# A minibinder along the sheet edge of PurS

The starting design was a 68-residue minibinder set against bacterial PurS, a subunit of phosphoribosylformylglycinamidine synthase.

Target: MTRYRLEIRVTPRPGLLDPEGNAIHHALDSLGYPGVEQVRVGKAIYLDLEADSEERARETADEMCRKLLANPVTEDYEIEVLGSPGGGGDAAGEAGPGAAPADAPGAGAGP

Starting binder: GFSDKQLLRIGEEIKDLIIEYKAKKFPALKNVTKVEREVKIIDGERVLEMSFFVDGIKIMKNYIYINQ

This is the structural model for those sequences.
Amino acid sequence: MTRYRLEIRVTPRPGLLDPEGNAIHHALDSLGYPGVEQVRVGKAIYLDLEADSEERARETADEMCRKLLANPVTEDYEIEVLGSPGGGGDAAGEAGPGAAPADAPGAGAGP
Amino acid sequence: GFSDKQLLRIGEEIKDLIIEYKAKKFPALKNVTKVEREVKIIDGERVLEMSFFVDGIKIMKNYIYINQ
């Protein structure tokens, strides 16, 4: 098993419902920005997955998008594997979405 | 349309709204420690990009298209 870091880009399809875009549009109107016709919001979600291969990691991420991370009716998504910590020689650690830096001082620094 | 400076200003003014909105689905965003803002051109469109960090780790980006 290898840990893969992924970027999942989720974008509303043109002309369809974008509730976050609508909330921002309302805020801009309240702040006095005239003449805004539309606000659209895409997002990128960063997460780490354990998988036997990059292909397996993509399959798991695709399932998450279909079931949870994207609305299949109103949104498109794109999955990019950014890399594997094992390939870079990094110390094992969990660096997922929302994770705080866990390492105390001196990891790998002392003799 | 908005200039780069105006888009960056808009980003600062709406960042707490965005955090509050997204935290309903992604609770990790309640712990955001840094927000970076940048104006980019994506597919010929001017985009306000906002990156959200928790303790130095990027957890999410927004691509905000504002049409006038």
């Amino acid at each position: 098993m290898t840990r893969y870091r992924l970027e999942i880009r989720v974008t509303p399809r043109p002309g369809l419902l974008d509730p976050e875009g609508n909330a921002i549009h309302h805020a801009l109107d309240s702040l006095g920005y005239p003449g805004v016709e539309q606000v659209r919001v895409g997002k990128a979600i960063y997460l780490d997955l354990e998988a036997d291969s990059e292909e397996r990691a993509r399959e798991t991420a695709d399932e998450m998008c279909r079931k949870l991370l994207a609305n299949p009716v109103t949104e498109d998504y794109e999955i990019e594997v950014l890399g594997s910590p094992g390939g870079g020689g990094d110390a094992a650690g969990e660096a997922g979405p929302g994770a705080a830096p866990a390492d105390a001082p001196g990891a790998g620094a002392g003799p | 349309g908005f200039s780069d400076k105006q888009l960056l200003r808009i980003g600062e003014e709406i960042k707490d709204l965005i955090i509050e909105y997204k935290a309903k689905k992604f609770p990790a965003l309640k712990n955001v420690t840094k927000v970076e803002r940048e104006v980019k051109i994506i597919d010929g469109e001017r985009v306000l990009e906002m990156s959200f960090f928790v303790d130095g780790i990027k957890i999410m980006k927004n691509y905000i298209y504002i049409n006038q």

All structures were computed, as was every verdict on binding; nothing was measured.

The binder's third strand paired backbone to backbone with the target's strand from E37 to Y46. Its first helix lay against a target helix, with binder I10, L17, I18 and Y21 meeting the face that carries target E20, A23, I24 and L28. Each step applied one or more swaps to the best design so far, the incumbent.

## The third strand and its neighboring helix

With I57R/K58Y, the binder likely ranked above the starting design. Both swaps lay at the beginning of the third strand. Binder I57 had grazed target R5, whereas the arginine found no steady partner. Binder K58 had hydrogen-bonded through the backbone to target R5 and rested on Y46; the tyrosine lay instead on G98, A99, A100 and P101 in the target's tail.

The pose shifted, giving binder N62 contacts with target V41 and G42 and binder Y63 a hydrogen bond to target E7, while binder E45 lost its salt bridge to target R40. Neither swap could be credited alone, and both were carried forward.

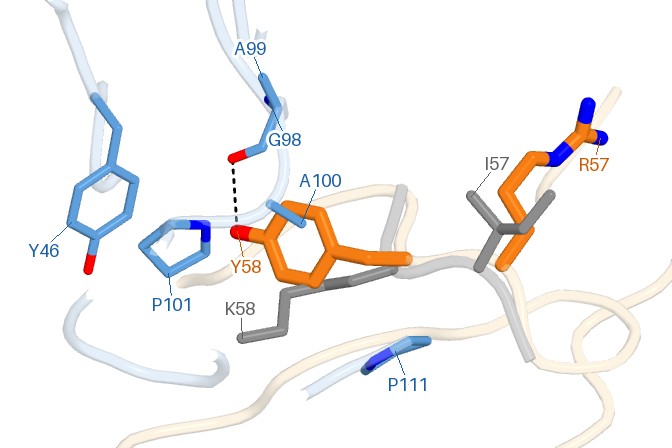
I57R/K58Y near target Y46 and G98 to P101, with the old binder laid onto the new pose, old side chains gray, new ones orange and target residues blue. Dashes in these pictures mark polar contacts in a single prediction; only those that persist from model to model count as bonds in the text.

L17W/Y63R was predicted to weaken binding greatly. Binder L17, in the helix, had touched target I24. Binder Y63, in the third strand, had paired with the backbone of target G42, hydrogen-bonded to E7 and lain against R9 and A44. The variant could not be placed on the target with confidence. An arginine beside target R9 might have been repelled, but the bulky tryptophan could also have been responsible. Both swaps were dropped.

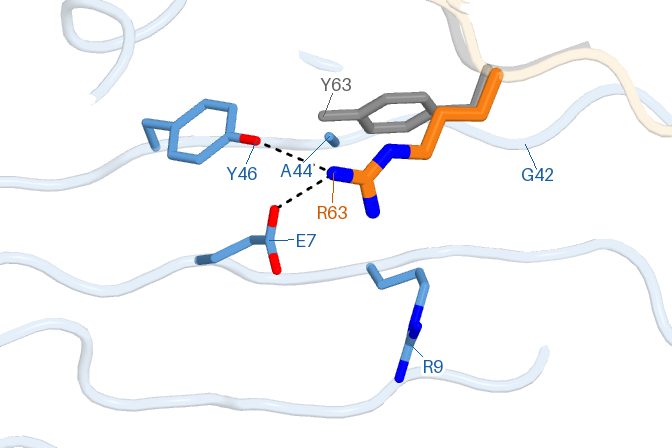
Y63R with target E7, R9, G42, A44 and Y46.

Modeled next was Y58L, which appeared to enhance binding. The pose shifted again: binder position 58 left the target's tail, recovered the backbone hydrogen bond to target R5 and settled against Y46. Binder F26 gained target I45 and L69, and binder K25 reached the backbone of target L68, although binder L17 lost target I24. A compact nonpolar side chain on the folded sheet plausibly made a better anchor than a ring on a tail likely to be flexible. This design became the incumbent.

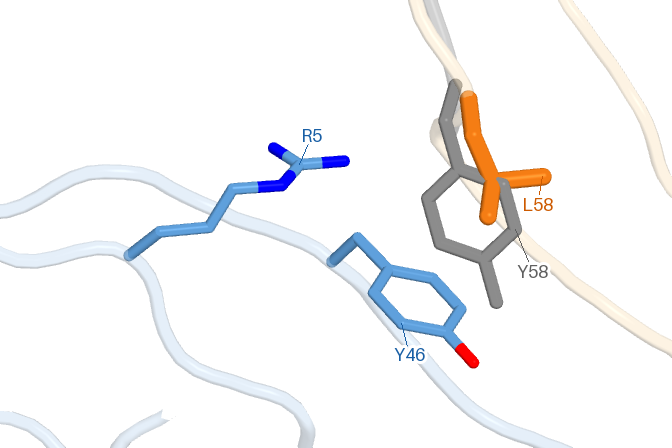
Y58L with target R5 and Y46, the old binder laid onto the new pose.

## The helix and the ends of the interface

With E20A in its helix, the binder likely ranked alongside the incumbent. Neither glutamate nor alanine held a steady target contact, which probably explains why the charge could be spared. Binder F26 merely traded target L69 for K43. The swap was not kept.

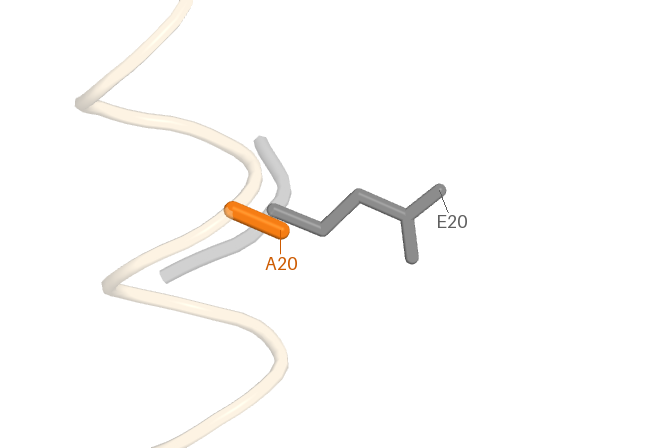
E20A on the binder, with no target residue close enough to be drawn.

E45P/Q68K was expected to weaken binding. Binder position 45, in the second strand, had no steady partner before or after, and the terminal lysine brushed target P34 to E37 just as the glutamine had. Elsewhere, binder R57 lost a salt bridge with target D48 but also escaped the like charge of target R5. Proline lacks a backbone NH and may have disturbed the binder's sheet, though the contacts gave no clear cause. The incumbent stayed.

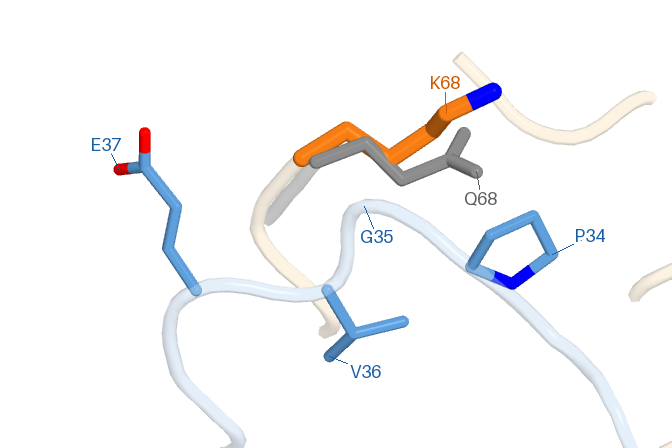
Q68K beside target P34, G35, V36 and E37.

The following model carried F2V/E13D/Y21A/R57H and appeared to impair binding severely. Binder F2, in the opening loop, had rested on target Y33 and V36, while Y21, in the helix, had covered target P19, E20 and A23 and hydrogen-bonded to the E20 backbone. Their smaller replacements held no steady contacts. Binder D13 kept the hydrogen bond to target Y33 without the glutamate's packing, and binder H57 moved from target D48 and R5 to E94.

Removing two aromatic contacts was a plausible cause, but four simultaneous swaps left the blame undivided. All were discarded.

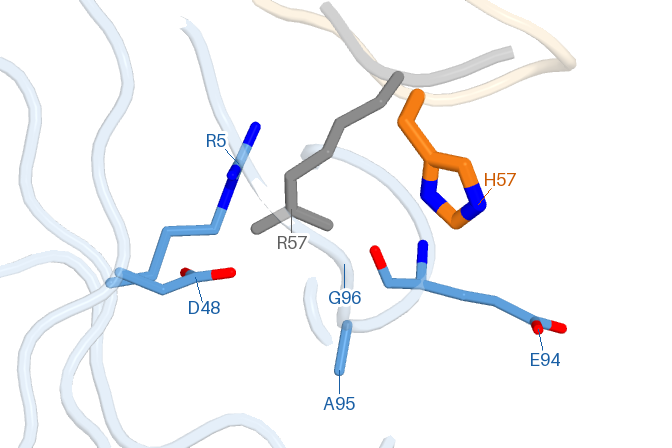
R57H with target R5, D48 and E94 to G96.

With K25I, the binder likely fell below the incumbent. Binder K25, at the end of the helix, had lain along target L69 and hydrogen-bonded to the backbones of L68 and L69. Isoleucine made no steady contact. Lysine offers a long nonpolar stem tipped by a hydrogen-bond donor, and the shorter, branched residue apparently replaced neither part. The lysine was retained.

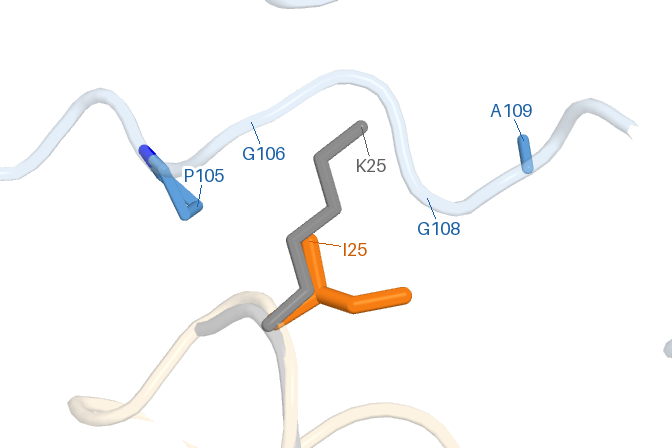
K25I with target P105, G106, G108 and A109, the old binder laid onto the new pose.

F2L/E13D/F26L/I59F lowered predicted binding. Leucine at binder position 2 only skimmed target Y33, where phenylalanine had engaged both Y33 and V36. In the loop after the helix, binder L26 similarly loosened the hold on target I45 and L69. Binder D13 left target Y33 for L31, while binder F59 preserved the backbone pairing with target Y46. The pattern suggested that broad rings suited these nonpolar patches better than leucine, although no swap was isolated. None was kept.

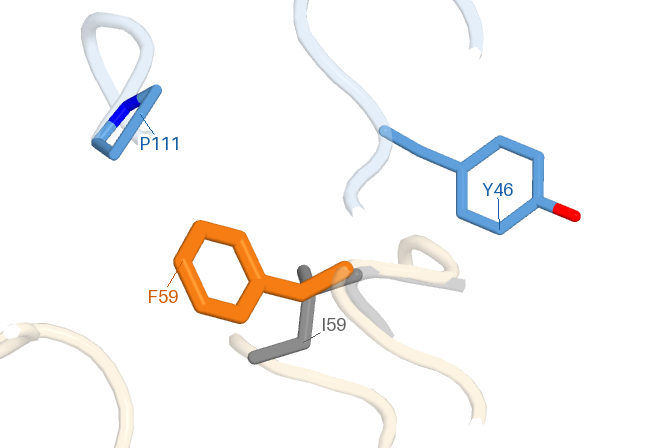
I59F with target Y46 and P111.

## The paired strand and its flanks

N62H, modeled in the middle of the third strand, appeared to leave binding unaffected. Like the asparagine, binder H62 hydrogen-bonded to target E20 and touched V41, and it also reached K43. Either polar side chain seemed able to serve here, and the added contact brought no evident benefit. The asparagine stayed.

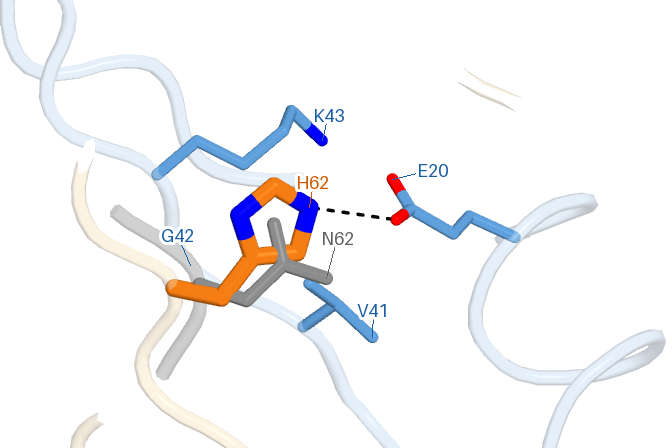
N62H among target E20, V41, G42 and K43.

With K61W, the binder likely ranked far below the incumbent. Binder K61 had paired with the backbone of target A44 and lain against Y46, but the variant yielded no trustworthy pose. A slender, flexible lysine can lie across a sheet where a rigid indole may not fit, so crowding was a reasonable, if unconfirmed, explanation. The swap was rejected.

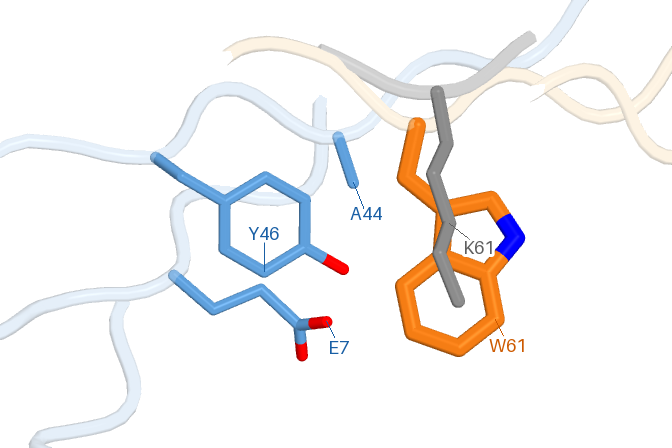
K61W near target E7, A44 and Y46, with the variant laid onto the earlier design's pose.

E45R/L58K/I66V/Q68H was predicted to weaken binding sharply. Binder R45 had no steady partner, and K58 made the same contacts with target R5 and Y46 as leucine had. Near the strand's end, binder V66 kept target V36 but lost the isoleucine's contact with L28. Binder H68 gained a hydrogen bond to the backbone of target P34 and touched G35. Thinner nonpolar packing and a positive charge near target R5 were both possible causes. The set was abandoned.

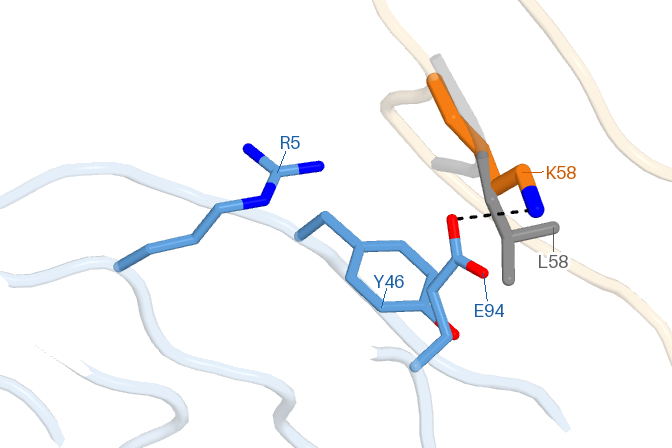
L58K with target R5, Y46 and E94.

The model with R9Q/L58F appeared to impair binding heavily. Binder position 9, in the helix, grazed target Y33 with either residue. Binder F58, however, abandoned target R5 and Y46 for P101 in the tail. The pose shifted, and binder K25 and F26 lost contacts with target L68, I45 and L69. This resembled the earlier tyrosine arrangement, suggesting that a ring at 58 sat less well than leucine, though R9Q could not be cleared. The incumbent remained.

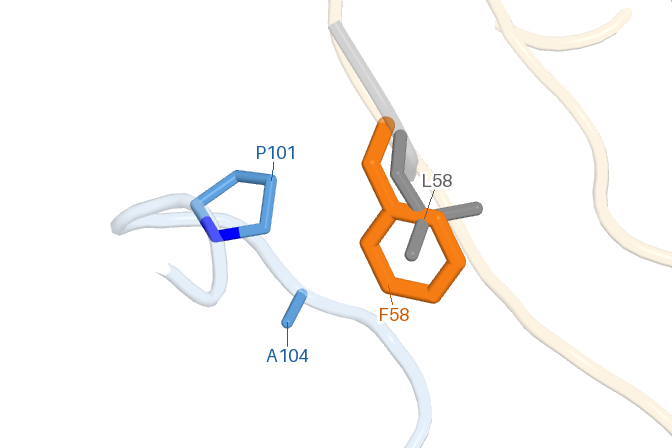
L58F with target P101 and A104, the old binder laid onto the new pose.

## The rim and the helix face

With G1S/E13L/K22Q/R57I, the binder likely ranked above the incumbent. Binder position 1 held no steady contact either way. Binder L13 gave up the glutamate's hydrogen bond to target Y33 and lightly touched L31 and Y33. Binder Q22 replaced a salt bridge to target E20 with a hydrogen bond, still resting against it. Restoring binder I57 removed both the salt bridge with target D48 and the like-charge encounter with R5. Binder Y21 and N62 also lost their hydrogen bonds to target E20.

Relief of repulsion near target R5 may have helped, but the contacts alone did not account for the gain. All four swaps were carried forward.

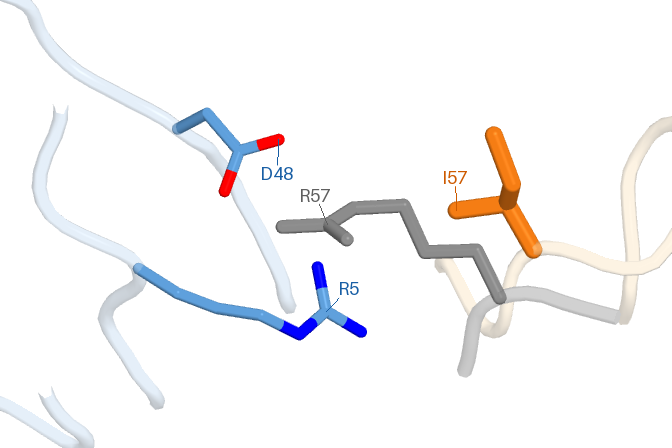
R57I with target R5 and D48.

R9L had no appreciable effect on predicted binding. Arginine and leucine alike only brushed target Y33, so this binder helix position was probably too peripheral for the difference to matter. The swap was not adopted.

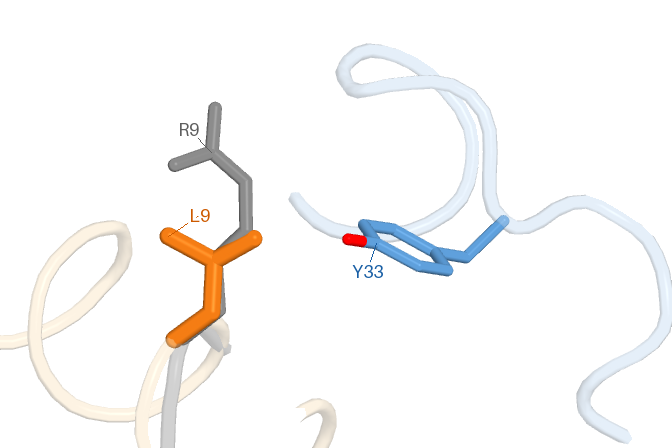
R9L on the binder beside target Y33.

A model bearing L17W/Y63I/I66L/Q68R appeared to impair binding. Binder W17 spread from target I24 onto A23 and A27, showing that tryptophan could be accommodated in this setting. Binder I63 kept the backbone pairing with target G42 but lost the tyrosine's packing over it. Binder L66 exchanged target L28 and V36 for V39, and binder R68 remained marginal. Glycine leaves a hollow on a sheet that a neighboring ring can cover, so losses along the strand may have outweighed the wider helix contact. The swaps were dropped.

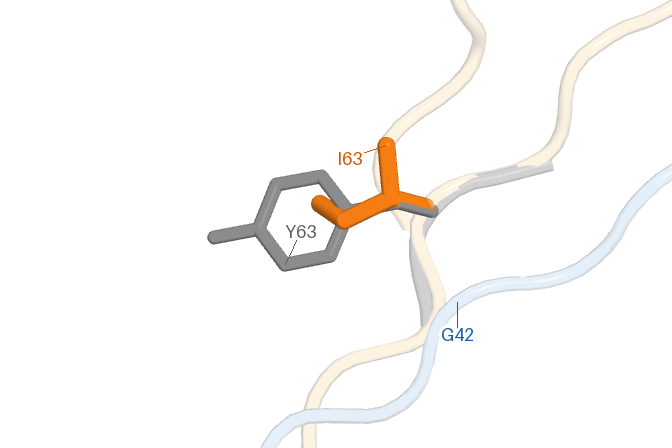
Y63I beside target G42, the old binder laid onto the new pose.

With I42Q, the binder likely ranked level with the incumbent. This position in its first strand had no steady target partner with either side chain. Binder F26 and P27 picked up target P101 in the tail, to no apparent advantage, and the incumbent stood.

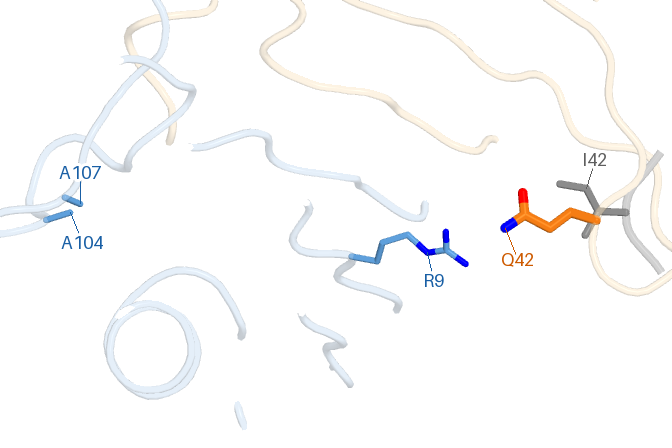
I42Q with target R9, A104 and A107.

## The assembled interface

The best design came from the G1S/E13L/K22Q/R57I step. It was predicted to bind far better than the start, with a confidently modeled interface. Since position 57 had returned to isoleucine, its net swaps were G1S/E13L/K22Q/K58L.

Final binder: SFSDKQLLRIGELIKDLIIEYQAKKFPALKNVTKVEREVKIIDGERVLEMSFFVDGILIMKNYIYINQ

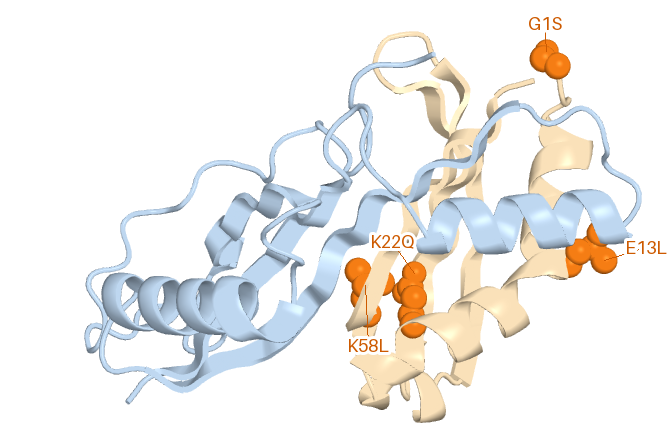
The final complex, with the target pale blue, the binder pale orange and side chains that differ from the start shown as orange spheres.

The predictions favored a binder that extended the target's sheet, pairing the backbones of binder I59, K61, Y63, Y65 and N67 with target Y46, A44, G42, R40 and E37/Q38. Single swaps gave the firmest side-chain guidance: leucine over tyrosine at binder 58 and lysine over tryptophan at 61, both beside target Y46, and lysine over isoleucine at 25, reaching target L69. Binder 62 accepted asparagine or histidine, and positions 9, 20 and 42 tolerated the single swaps tried.

Grouped swaps suggested, less certainly, keeping aromatic rings at binder 2, 21, 26 and 63, and isoleucine at 66 against target L28 and V36. In the best model, binder I10, I14, L17 and I18 supplied aliphatic cover for target I24 and L28, while the polar Q22 met target E20. The predictions leaned against shrinking those rings, placing positive charge near target R5, or trading the contacts of binder L58 on the folded sheet for contacts with the target's tail.